# Varying a minibinder against an ArsR-type helix-turn-helix protein

Target, a bacterial HTH ArsR-type domain-containing protein: MARAVKKAQADKPAKTPKPRAKAQSAQVPAAELDRLIHDRVRLGILSALAADANLSFSELKKVLKVTDGNLSVHARKLEDAGYVECRKRFEGRTPRTEYALTPKGRKALQQYVSHMEAIISHVKGG

Starting minibinder, 65 residues: MSEEEKRKALREARVKTMLEFYALYHKVFIGGEINPEYIDELERLLNAIKAMMEEMERGAREKAQ

This is the structural model for those sequences.
């Protein structure tokens, strides 16, 4: 048997969105929460963009009160999933990078809120 | 307070409400602190979020005119 399995994934890269949500998964009705949205920072980004057509990185950072690196990582994840888009604009001569909610992102946020309503109704209804 | 400051303050309030919901959800469903008062508060926050989302869509329409 050739393959030297050098190690066990000690870094525990999530093979999928992750186990610390185990109890969360067991308590969610059939429709699972969108894990890309169910995050403090990413939910904050989407909420801010739902109200305003375009916000810059700086404006998002101010409203969320997070570090540049934290915001950058989460905004990138939302952009990669197609929930937000990044546009280059100018205010006069000053370049301004703006983020906007896509139609896919807006629909996903609406669905996320509907899923949370269903979960709460399920717990109360029981 | 300038119009920009008012818009920023409203944006912050909307984000804060959503994040309060998120935090309480985690307290209840991850932390296991399930009780009627927390469930009622979750429902109240959810209804506020739904109302805010409806207002945001109306506001966007007004600006388009």
């Amino acid at each position: 048997m050739a393959r030297a399995v050098k190690k066990a994934q000690a870094d525990k890269p999530a093979k999928t969105p992750k186990p610390r949500a185990k109890a969360q998964s067991a308590q969610v009705p059939a429709a699972e929460l969108d894990r890309l949205i169910h995050d403090r920072v990413r939910l904050g980004i989407l909420s801010a963009l739902a109200a305003d057509a375009n916000l810059s990185f700086s404006e998002l950072k101010k409203v969320l009160k997070v570090t540049d690196g934290n915001l950058s990582v989460h905004a990138r994840k939302l952009e990669d999933a197609g929930y937000v888009e990044c546009r280059k604009r100018f205010e006069g001569r000053t370049p301004r990078t703006e983020y906007a909610l896509t139609p896919k992102g807006r629909k996903a946020l609406q669905q996320y809120v509907s899923h949370m309503e269903a979960i709460i109704s399920h717990v109360k209804g029981g | 307070m300038s119009e920009e400051e008012k818009r920023k303050a409203l944006r912050e309030a909307r984000v804060k409400t959503m994040l309060e919901f998120y935090a309480l959800y985690h307290k209840v469903f991850i932390g296991g602190e399930i009780n009627p008062e927390y469930i009622d508060e979750l429902e109240r926050l959810l209804n506020a979020i739904k109302a805010m989302m409806e207002e945001m869509e109306r506001g966007a329409r007004e600006k388009a005119q």

The site spanned two mostly helical regions of the target. The binder's first helix ran from target Asp52 and Val63, past Ser47 and Leu43, toward Met116 and Ile119. Its second helix followed the target from Lys124 back to Leu109 and reached Ala51.

All structures and binding effects described here were computed, not measured. Each design was compared with the baseline, meaning the best design up to that point.

## The first helix, from target Arg40 to Val63

The first design was Met18Glu/Leu19Ala. Binder Met18 had rested against target Leu43 and Ser47, and Leu19 against target Arg40. Owing to these replacements, the modelled complex weakened. Glu18 kept both neighbours and hydrogen-bonded to Ser47, while Ala19 made no lasting contact. Burying a charge or losing the leucine's packing could each have been responsible.

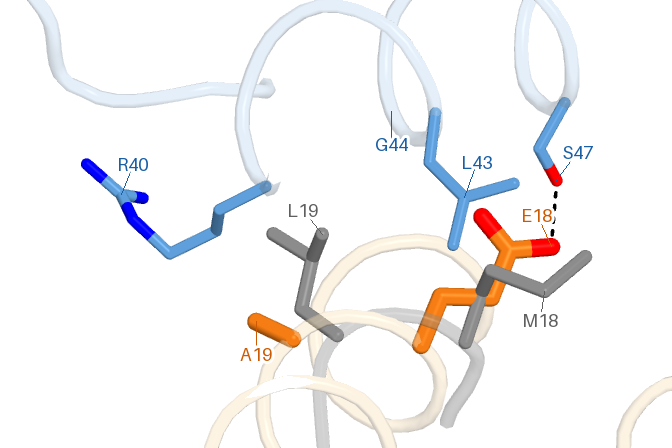
Met18Glu/Leu19Ala, with old side chains in gray, new ones in orange, and target Arg40, Leu43, Gly44 and Ser47 in blue. These views use one predicted model apiece and draw its polar contacts as dashes; only those that persist from model to model count as bonds in the text.

Arg11Met/Glu12Arg changed an arginine that formed a salt bridge with target Asp52 and touched Leu55 and Val63, and a glutamate that also touched Val63. Afterwards, the binder showed a gain in predicted affinity, and this design became the baseline. Met11 lay against target Ala48 and Val63, while Arg12 only grazed Val63. Methionine plausibly suited this nonpolar patch, although neither replacement was tested alone.

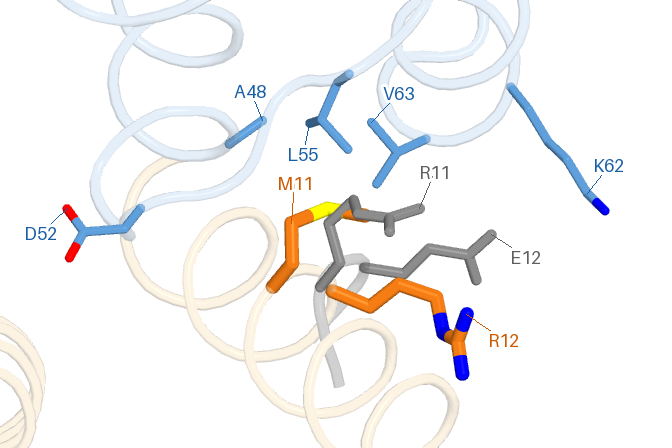
Arg11Met/Glu12Arg beside target Ala48, Asp52, Leu55 and Val63.

Arg12Met then exchanged the arginine that grazed target Val63. Under this replacement, predicted binding was worse, so Arg12 stayed. Met12 made fuller contact with Val63, which did not explain the loss. This peripheral position may have preferred a polar side chain.

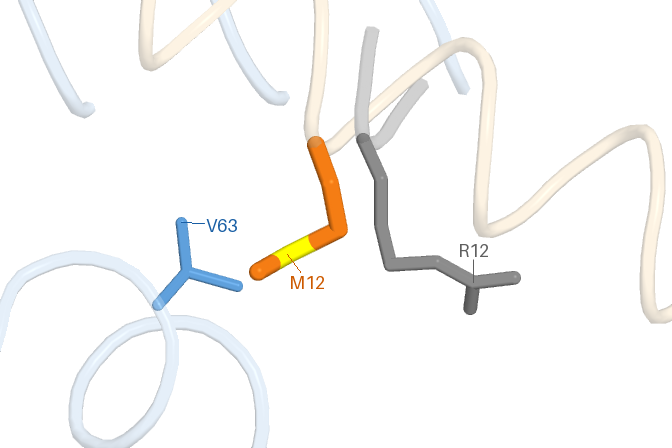
Arg12Met beside target Val63.

In Val15Tyr/Ala60Arg, the valine had nestled against target Ser47, Ala48 and Val63, while the alanine, on the second helix, had no steady partner. What the pair did was sharply reduce predicted binding. Tyr15 touched target Gly44, Val63 and Leu64, hydrogen-bonding to the Leu64 backbone, and Arg60 sat against target Arg106. An oversized ring, repulsion between the arginines, or both may have been the cause.

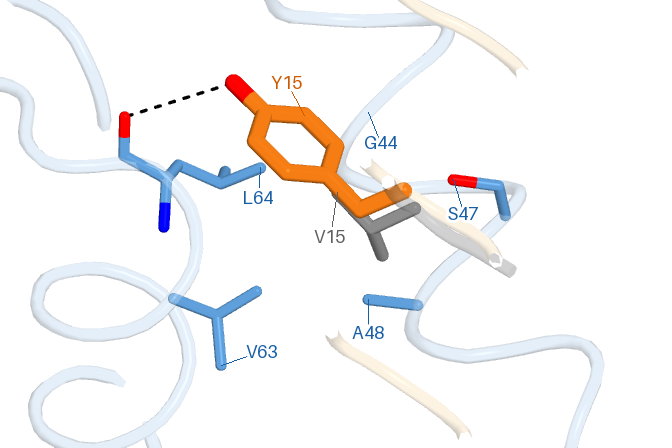
Val15Tyr among target Gly44, Ser47, Ala48, Val63 and Leu64.

Met18Val shortened the side chain resting on target Leu43 and Ser47. The modelled complex held about as well as before, and the baseline kept Met18. Valine reached the same residues, suggesting that a smaller nonpolar group sufficed.

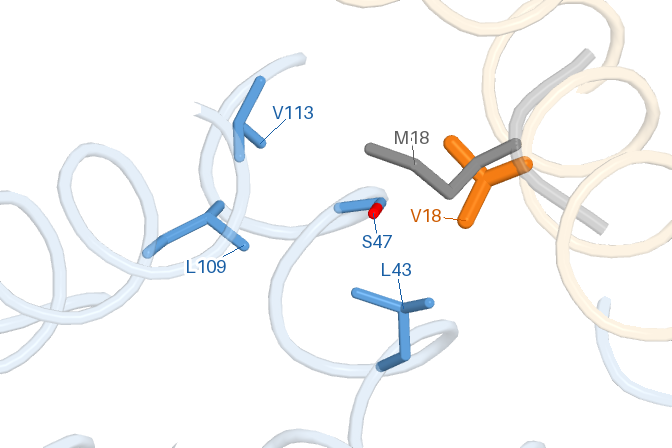
Met18Val with target Leu43, Ser47, Leu109 and Val113.

## The target helices bearing Ile120 and Ser47

Leu46Pro replaced a second-helix leucine that touched target Met116, Glu117 and Ile120. After this change, the binder showed a large loss in predicted affinity. Pro46 retained only Glu117, and the salt bridge from binder Asp40 to target Lys124 disappeared. Proline lacks the backbone hydrogen that a helix uses for bonding, so it probably disturbed the helix as well as removing hydrophobic contact.

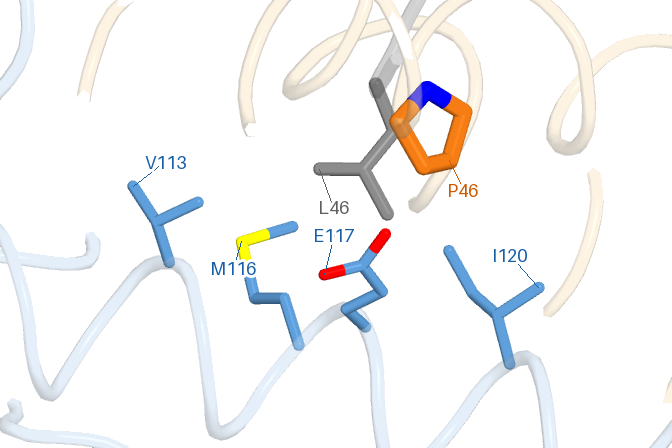
Leu46Pro facing target Val113, Met116, Glu117 and Ile120.

Val15Ala/Asp40Gln altered the valine beside target Ser47, Ala48 and Val63 and the aspartate paired with target Lys124. Under these replacements, computed binding was far worse. Ala15 reached only Ala48, and Gln40 had no stable partner. Either loss could have mattered, and this design alone could not separate them.

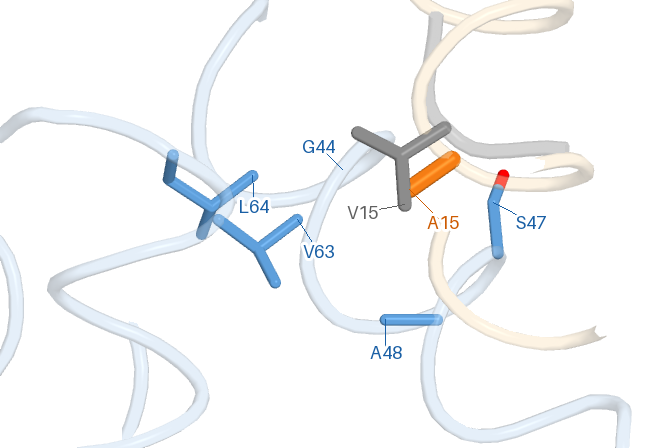
Val15Ala with target Ser47, Ala48 and Val63.

Arg14Leu removed an arginine that hydrogen-bonded to the backbone of target Ser47 and Ala48 and leaned on Ser47 and Ala50. Its effect was to boost predicted binding, and Leu14 joined the baseline. The leucine touched only Ser47, so the contacts offered no clear explanation. One possibility was that shielding arginine's charge from water had cost more than its hydrogen bonds returned.

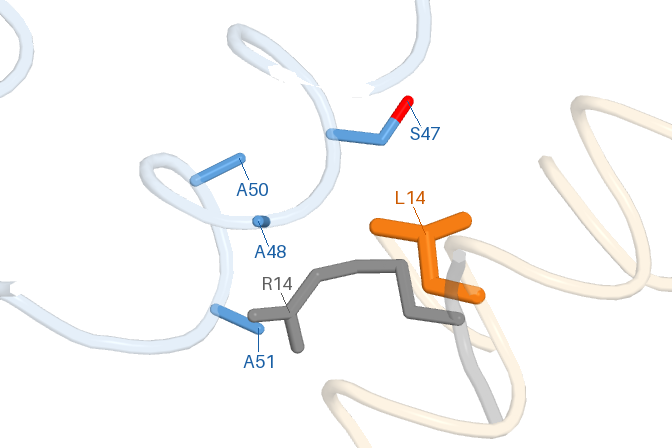
Arg14Leu beside target Ser47, Ala48, Ala50 and Ala51.

Asp40Gly removed the side chain that formed a salt bridge with target Lys124. The complex was predicted to stay about as stable, leaving the baseline unchanged. Gly40 made no persistent contact, which suggested that the bridge was worth little, perhaps because binder Glu43 also paired with that lysine.

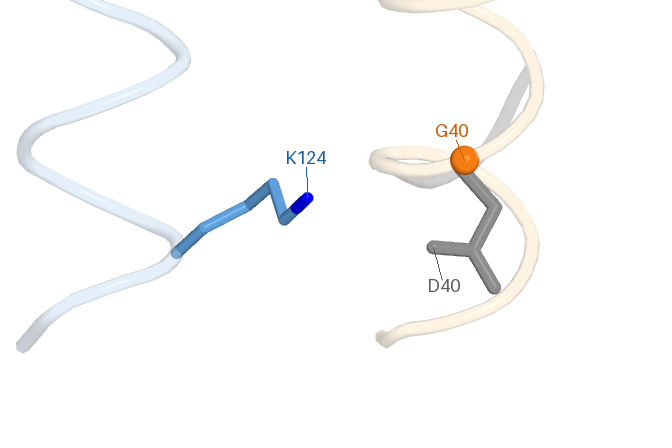
Asp40Gly near target Lys124.

Val15Lys put a long, charged side chain where valine met target Ser47, Ala48 and Val63. The binder then showed a loss in predicted affinity relative to the baseline. Lys15 touched Val63 and Leu64 and hydrogen-bonded to the Val63 backbone, but left Ser47 and Ala48. Like tyrosine and alanine, it covered only part of valine's footprint, pointing to a need for a compact, branched hydrophobic residue.

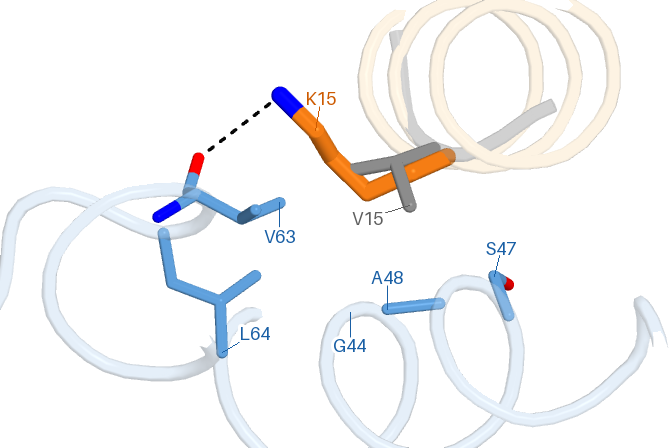
Val15Lys among target Ser47, Ala48, Val63 and Leu64.

## The ends of the second helix

In Met56Arg/Glu57Asp, the methionine had lain against target Ala50 and Ala51, and the glutamate had hydrogen-bonded to target Gln110. Under this pair, predicted binding was essentially unaffected, and neither was kept. Arg56 touched Ala51 and hydrogen-bonded to its backbone, while Asp57 formed a salt bridge with target Arg106. The new polar contacts may simply have offset those given up.

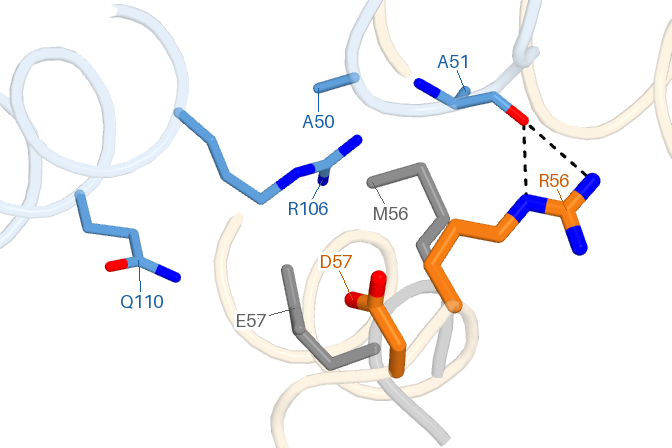
Met56Arg/Glu57Asp with target Ala50, Ala51, Arg106 and Gln110.

Asp40Gln, now on its own, neutralized the aspartate paired with target Lys124. It left computed binding about as it was and was not adopted. Gln40 again had no stable partner. Although the baseline had since changed, this implicated Val15Ala in the large loss seen with Val15Ala/Asp40Gln.

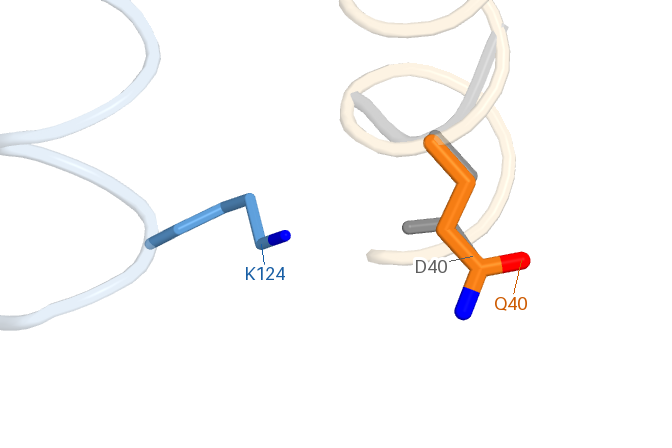
Asp40Gln near target Lys124.

Met56Ala trimmed the methionine lying against target Ala50 and Ala51. Owing to this replacement, the modelled complex strengthened, and Ala56 entered the baseline. Alanine kept only the Ala51 contact, but elsewhere binder Met11, Phe29 and Lys50 gained contacts with target Asp52, Ile119 and Val113, respectively, while binder Ile49 lost Val113. A small, helix-favoring residue may have let the binder settle more comfortably.

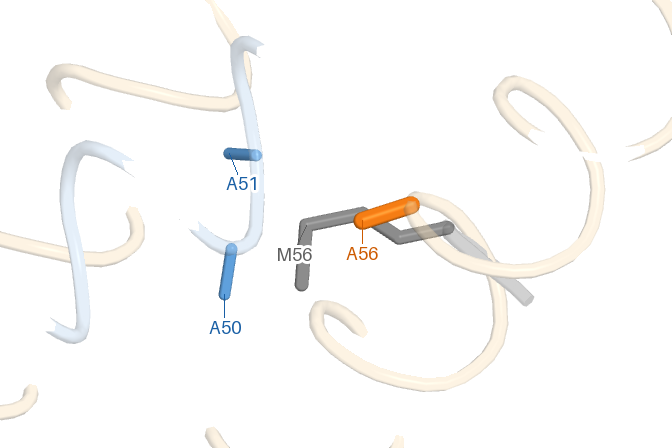
Met56Ala beside target Ala50 and Ala51.

## The rim around target Asp52 and Glu59

Lys8Glu reversed the charge of a lysine that formed salt bridges with target Asp52 and Glu59. Afterwards, the binder showed rough parity with the baseline in predicted affinity, and Lys8 stayed. Glu8 had no lasting contact. The bridges probably contributed little, as is common where water competes for charged groups.

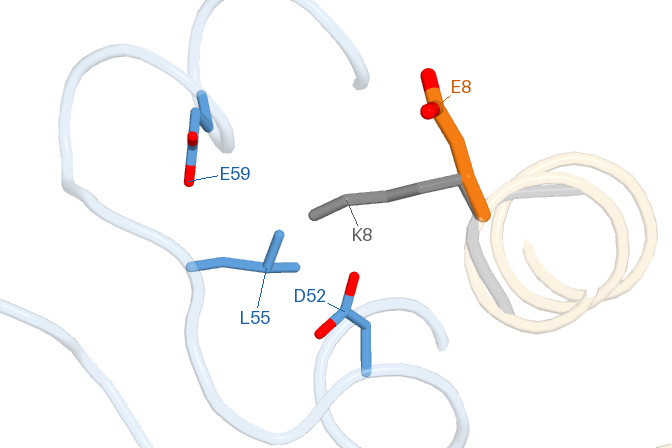
Lys8Glu near target Asp52, Leu55 and Glu59.

Arg12Asn replaced the arginine that brushed target Val63. Under this change, modelled binding was about the same, so the baseline stood. Asn12 likewise only brushed Val63. Together with the methionine result, this suggested that polarity mattered more here than positive charge.

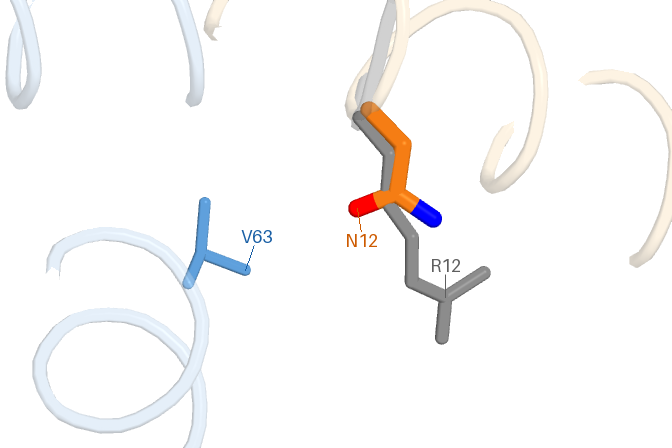
Arg12Asn beside target Val63.

Arg7Gln changed an arginine that lay against target Asp52 and formed a salt bridge with it. The replacement left predicted binding much as it was and was not carried forward. Gln7 still touched Asp52 without the charge pairing, which again appeared dispensable.

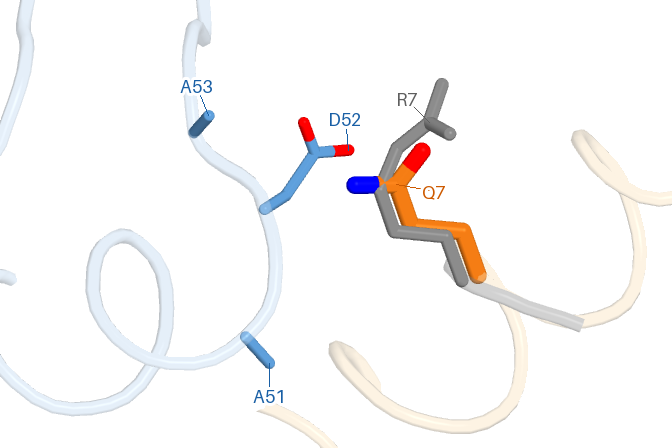
Arg7Gln beside target Ala51, Asp52 and Ala53.

## The interface as a whole

The best design carried Arg11Met/Glu12Arg/Arg14Leu/Met56Ala and was predicted to bind far better than the starting minibinder.

Its sequence: MSEEEKRKALMRALVKTMLEFYALYHKVFIGGEINPEYIDELERLLNAIKAMMEEAERGAREKAQ

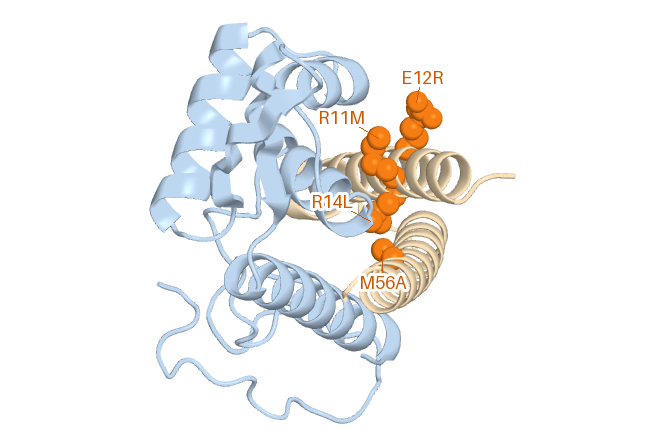
The final complex, with the target in pale blue, the binder in pale orange and the side chains that differ from the start as orange spheres.

The predictions favored nonpolar side chains of suitable size facing target Ser47, Ala48 and Val63: methionine at binder position 11 (introduced together with Arg12), leucine at 14 and especially valine at 15. Position 18 accepted methionine or valine, and position 12 fared best with a polar residue, either arginine or asparagine. On the second helix, they favored Leu46 against the target helix bearing Met116, and a small Ala56 against target Ala51. Binder Phe21, Tyr22, Tyr25, Phe29, Ile39, Leu42 and Met53 also lined the interface but were never varied.

The salt bridges from binder positions 7, 8 and 40 could each be given up at little predicted cost. The predictions argued against shrinking, enlarging or charging Val15, and against proline at 46 or methionine at 12. Glu18, Ala19 and Arg60 also warranted caution, though each was tested only alongside another replacement.